User: The target is Immunity protein 50 of a polymorphic toxin system, from Bacillales.

Target sequence: MIKNIGLITDELQNFSFADIKCISNFNLSFQKEFNVHSSLLDIDFIIEGNGNGYLVQFRFHNPQSISFESGGLYHQISLNIEDITERGWEKMKFEVEDYEENTLHFFCSEIEILSISETNYVI

Starting minibinder: RLGIESVEVEESDDPITINIRRSPSEDRDPRVRLQVEEDEDGNLLIDLTYTDADGNIRLRYSTILRN

Folding the sequences together gives this model.
């Protein structure tokens, strides 16, 4: 489902999306090749586990209908990712949202973990 | 604290990139809002606003990427 999730689960064997606490970076890029738009959304999340803070970089492929609002001292996030393949929409396999404050919402075709590293940003 | 450090838009002959970075910061209550919608013809409508903690608009970026 999520590509390369082993990068997280090797570090945090009991990983849950509830361990994701806040956003530290949001990078959206668009490219046009052969008259087709493609896009990548990379989000860095701060995760707590095993008494440590971790920075985990997620890549979302071809995000659509993006709504993002960020402010305050932290961008706290209550992340939910739902597999929506059964809805039958082309290239929309996941719905990603902040279910408490609605500061993030989009659909995407693929989710991939790019990296995990320890960080000194402890929540 | 992990406040908004920067909001950057890069445009070139190639990709458009929007980056919003948060880091330890003294800024309190700046706001970034981004909306990206697709219209019925497949064009992407991008609207980005960055308002600093004093209420001043630091960046307003609105564009259409045609299909």
């Amino acid at each position: 489902m999520i590509k390369n999730i082993g990068l997280i689960t090797d570090e945090l064997q009991n990983f849950s999306f509830a361990d994701i606490k806040c956003i530290s970076n949001f990078n959206l890029s668009f490219q046009k090749e052969f008259n087709v738009h493609s896009s990548l959304l990379d989000i860095d999340f701060i995760i707590e586990g095993n008494g440590n803070g971790y920075l985990v970089q997620f890549r979302f492929h071809n995000p659509q209908s993006i709504s993002f609002e960020s402010g305050g001292l932290y961008h706290q996030i209550s992340l939910n990712i739902e597999d929506i393949t059964e809805r039958g929409w082309e290239k929309m396999k996941f719905e990603v949202e902040d279910y408490e404050e609605n500061t993030l919402h989009f659909f995407c075709s693929e989710i991939e973990i790019l990296s995990i590293s320890e960080t000194n940003y402890v929540i | 604290r992990l406040g908004i450090e920067s909001v950057e838009v890069e445009e070139s002959d190639d990709p458009i990139t929007i980056n919003i970075r948060r880091s330890p910061s003294e800024d309190r209550d700046p706001r970034v809002r981004l909306q990206v919608e697709e219209d019925e013809d497949g064009n992407l409508l991008i609207d980005l606003t960055y308002t600093d903690a004093d209420g001043n608009i630091r960046l307003r970026y609105s564009t259409i990427l045609r299909n």

Model: All structures and outcomes here are computed predictions, unverified by measurement.

User: I'm curious whether P24I leaves the target bound more firmly than the starting design does.

Model: No, less firmly, by prediction. Binder Pro24 rests against target Tyr121, whereas isoleucine finds no lasting partner. Hydrogen bonds to target Gly72 and Leu73 also disappear.

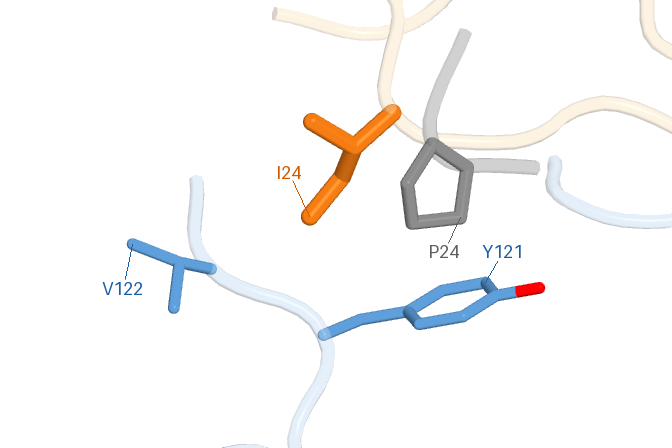
P24I beside target Tyr121 and Val122, with the old side chain gray, the new one orange and target residues blue. Only one of the repeated predictions is pictured each time, with dashes for its possible hydrogen bonds; the text counts only contacts that most of the models share.

User: Sort P15F into one of three bins: stronger binder, weaker binder, or no change.

Model: A much stronger predicted binder, and now the working design. Both side chains only graze the target, but binder Glu11 gains a salt bridge to target Lys32, and binder Ser12 and Asp14 gain backbone hydrogen bonds to it. Removing proline may let this strand pair further along the target.

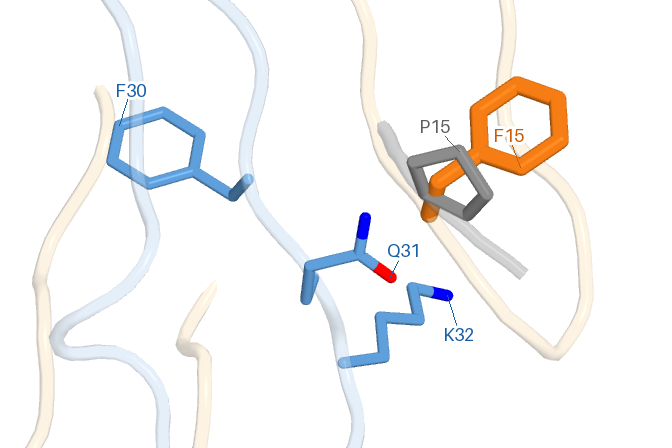
P15F with target Phe30, Gln31 and Lys32.

User: Is F15Y/R21Q/L34W worth pursuing for binding?

Model: No, it is predicted to bind far worse, with no reliable placement on the target. Binder Phe15 and Arg21 make little contact beforehand, while Leu34 sits against target Phe26. Tryptophan might crowd that spot, but no replacement can be singled out.

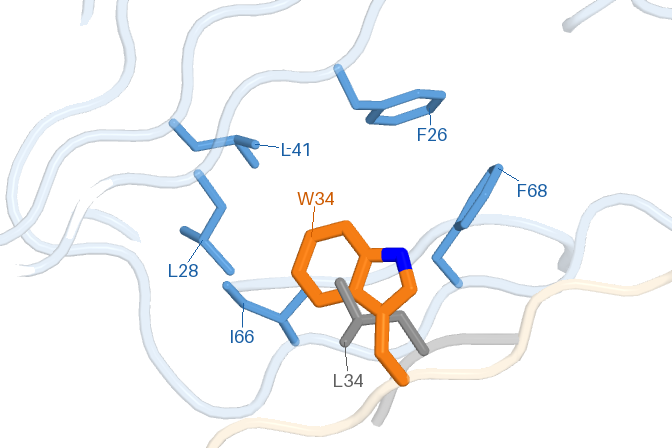
L34W among target Phe26, Leu28, Leu41, Ile66 and Phe68.

User: Would you expect R1D to destabilise the complex?

Model: No, stability likely stays about the same. Binder Arg1 only brushes target Leu73, and aspartate holds no steady contact, suggesting this terminal side chain matters little. Arg1 stays.

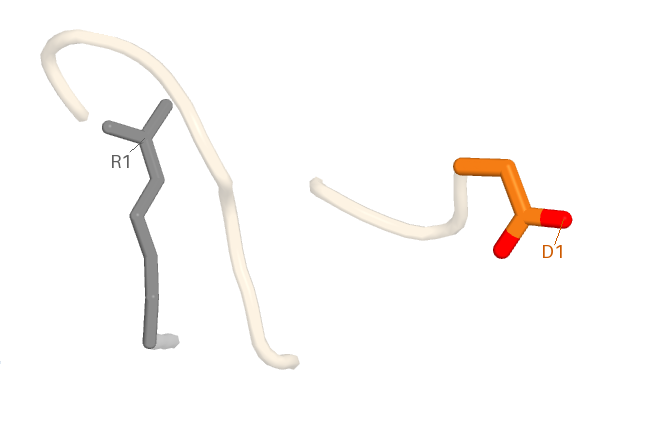
R1D, with the old binder laid onto the new pose.

User: Does D13Y/I16W/L65W hold the target more firmly than the working design?

Model: No, less firmly in the model. Binder position 13 stays peripheral. Trp16 adds packing against target Leu28 and Phe30, and Trp65 against target Gln31, yet binder Glu11 and Ser12 lose their bonds to target Lys32. The extra bulk may cost more than it contributes.

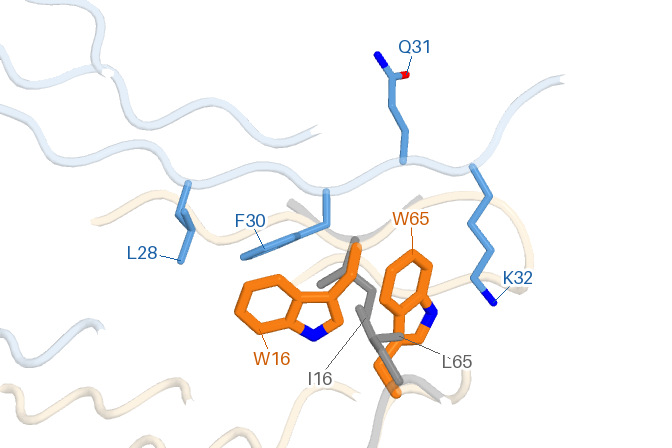
I16W/L65W with target Leu28, Phe30, Gln31 and Lys32.

User: Where does F15A/R28L/Q35T fall: stronger, weaker or unchanged?

Model: Stronger, as predicted binding goes, and all three carry forward. Unlike Arg28, the binder's new loop residue Leu28 lies against target His75 and bonds backbone to backbone with Gly72. Binder Ala15 remains marginal, and Thr35 gives up glutamine's hydrogen bond to target Ser67. The loop contacts could explain the gain, but this round doesn't isolate them.

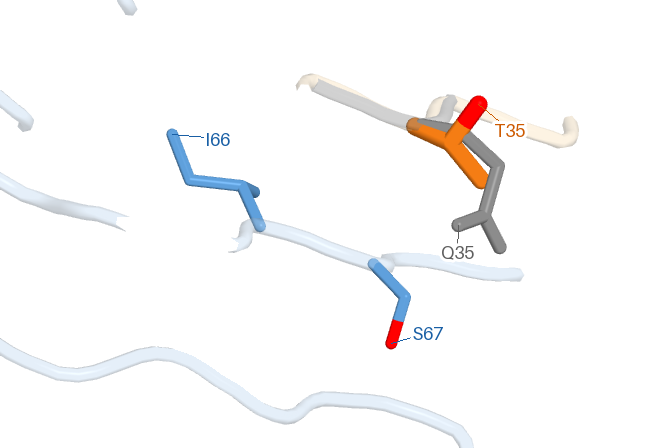
Q35T beside target Ile66 and Ser67.

User: Is R31E worth pursuing?

Model: No, modelled binding is worse. Binder Arg31 leans on target Gly71, while glutamate puts a negative charge near target Glu69, probably causing repulsion.

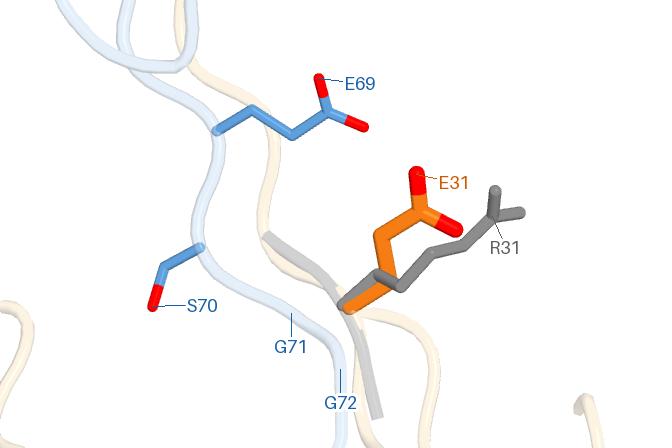
R31E with target Glu69, Ser70, Gly71 and Gly72.

User: Would R22Y make the complex less stable?

Model: No, it is likely about as stable, so Arg22 stays. Tyrosine preserves the backbone pairing with target Ser24 and a hydrogen bond to Ser70, and trades a hydrogen bond to target Ile23 for packing. Either long, hydrogen-bonding side chain seems to serve.

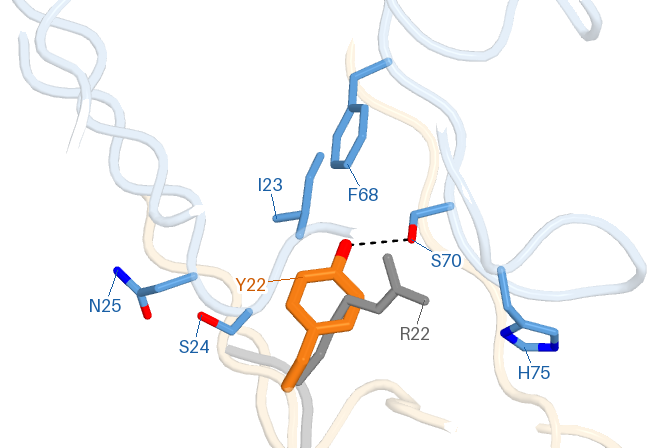
R22Y among target Ile23, Ser24, Ser70 and His75.

User: I'd like your insight on whether E11R gives a firmer hold.

Model: No, the computed hold is looser. Binder Glu11, on the first strand, forms a salt bridge with target Lys32. Arginine makes no stable contact, plausibly because it shares the lysine's charge, and binder Ser12 and Ile16 also let go of that residue.

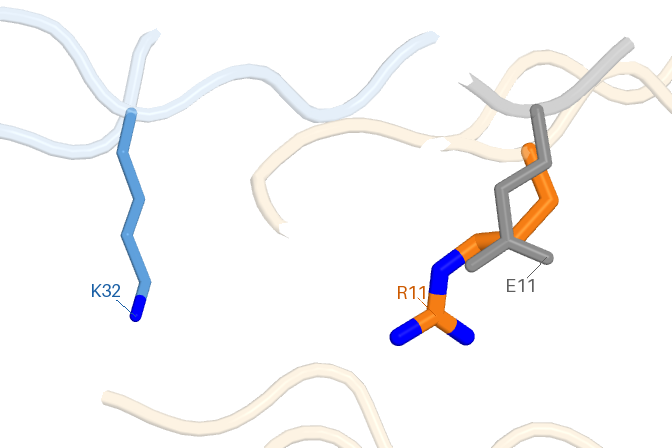
E11R beside target Lys32.

User: How would you bin I16S: stronger, weaker or no change?

Model: Much weaker, the prediction says. Serine keeps the second strand's backbone pairing with target Phe30 but loses isoleucine's packing against target Lys32, which also parts from binder Glu11 and Leu65. A small polar side chain probably cannot support the lysine's hydrocarbon stem.

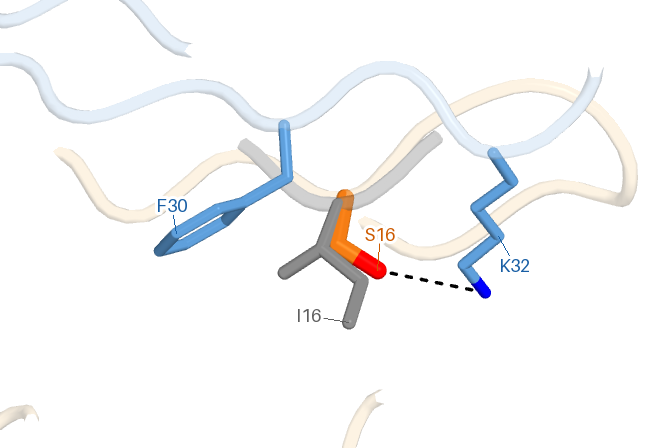
I16S with target Phe30 and Lys32.

User: Does A15R merit pursuing for binding?

Model: No, it is expected to bind worse. Binder Ala15 hardly meets the target, while arginine reaches target Gln31. Binder Leu28 loses its distant bond to target Gly72, but that also happens harmlessly with R22Y, so the contacts don't explain the decline.

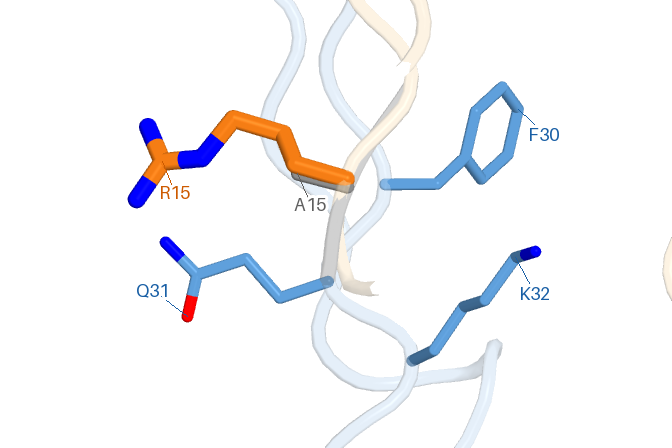
A15R with target Phe30, Gln31 and Lys32.

User: Do you expect L34K to destabilise the complex?

Model: Yes, it is likely destabilised severely, and no dependable bound arrangement emerges. Binder Leu34, on the third strand, nestles against target Phe26 and pairs with the backbone of target Phe68. Burying a charge among these aromatic residues is presumably costly.

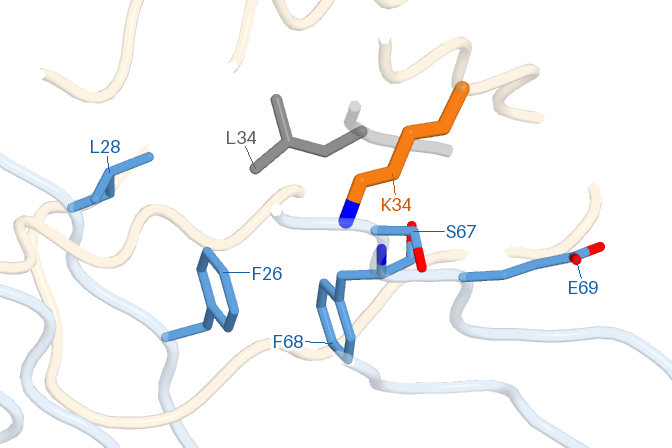
L34K laid onto the earlier design's pose, near target Phe26, Leu28 and Phe68.

User: I wonder whether I16W alone leaves the target more firmly bound.

Model: No, far less firmly, by prediction. Tryptophan keeps the backbone pairing but shifts its packing from target Lys32 to Leu28 and Phe30, and binder Ile46 loses touch with Phe30. Taken with serine's result, this suggests the position needs a medium-sized hydrophobic residue.

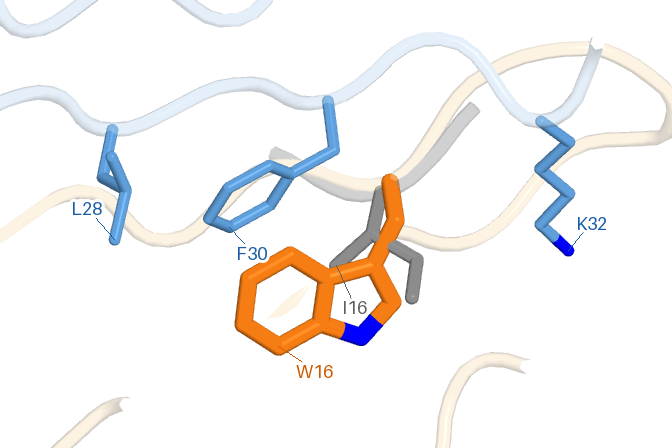
I16W with target Leu28, Phe30 and Lys32.

User: Stronger, weaker or no change for D14W/T17A/R31Q?

Model: A weaker binder in the model. Trp14 replaces aspartate's like-charge encounter with target Glu33 by packing against it, and binder position 17 remains peripheral. However, Gln31 lacks arginine's close fit to target Gly71, and hydrogen bonds to target Ile23 and Gly72 vanish. The three effects can't be separated.

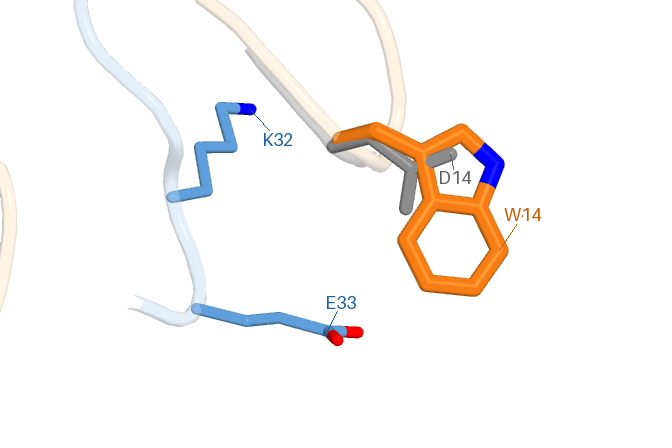
D14W beside target Lys32 and Glu33.

User: Is the S12T variant worth following up?

Model: Not for binding, which is predicted to be essentially unchanged. Both residues hydrogen-bond to target Lys32 through their backbone, so the added methyl probably matters little. Ser12 stays.

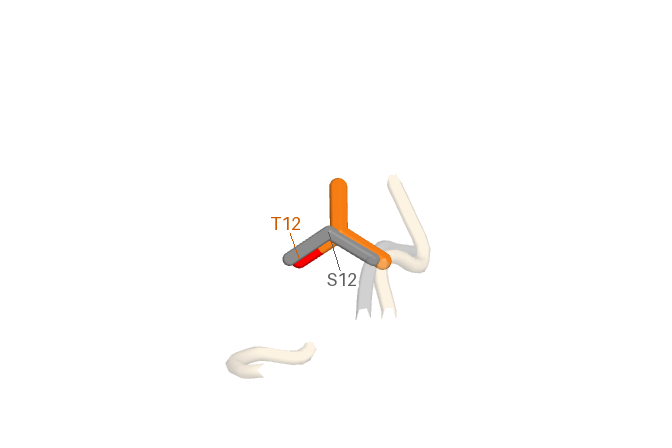
Close-up of S12T.

User: Should I expect D29G to destabilise the complex?

Model: No, the complex is likely stabilised, and this becomes the working design. Either residue only skims target Gly72, but binder Pro30 now pairs with that glycine's backbone, and binder Leu2 and Arg22 gain hydrogen bonds to target His75, although Arg22 loses one to target Ser70. Glycine's flexibility may let the loop settle closer.

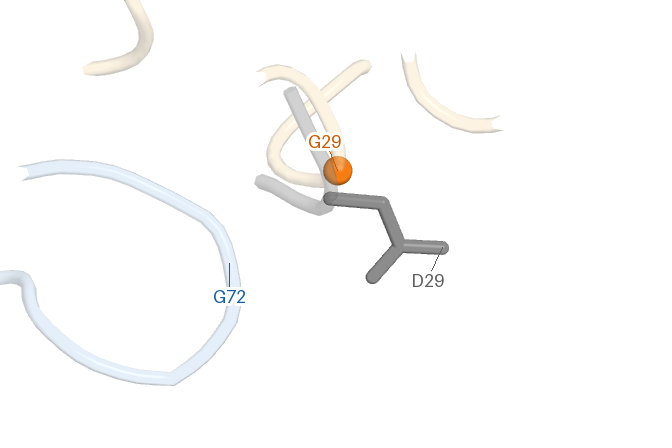
D29G beside target Gly72.

User: Which design is best overall, and what does this target want?

Model: The best carries P15A/R28L/D29G/Q35T. It is predicted to bind far better than the start, with a confidently modelled interface.

Its sequence: RLGIESVEVEESDDAITINIRRSPSEDLGPRVRLTVEEDEDGNLLIDLTYTDADGNIRLRYSTILRN

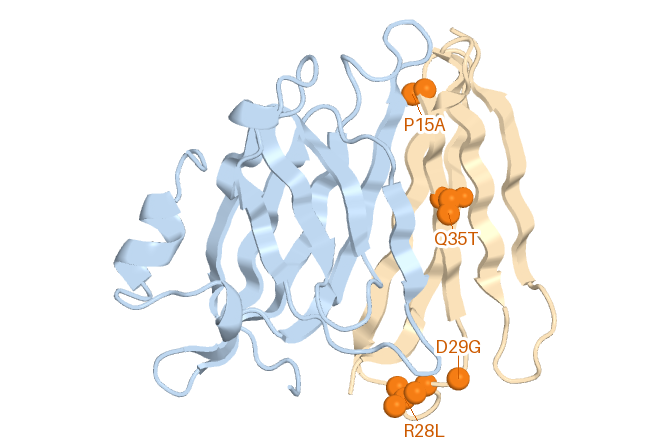
The final complex, with the target pale blue, the binder pale orange and side chains differing from the start as orange spheres.

The predictions favor backbone pairing along two target strands: binder positions 16, 18, 20 and 22 with target Phe30, Leu28, Phe26 and Ser24, and binder positions 32, 34 and 36 with target Ser70, Phe68 and Ile66. Aliphatic side chains at binder positions 16, 20, 34, 36, 44, 46 and 65 cover the target's phenylalanines.

Around that core, they favor an acidic binder residue at 11 for target Lys32, arginine or tyrosine at 22, and arginine at 31 near target Glu69. A binder loop with Leu28 and Gly29 appears to suit target Gly72 and His75.

They argue against proline or arginine at binder position 15, a small polar or very bulky residue at 16, isoleucine in place of Pro24, lysine at 34, and charge reversal at 11 or 31.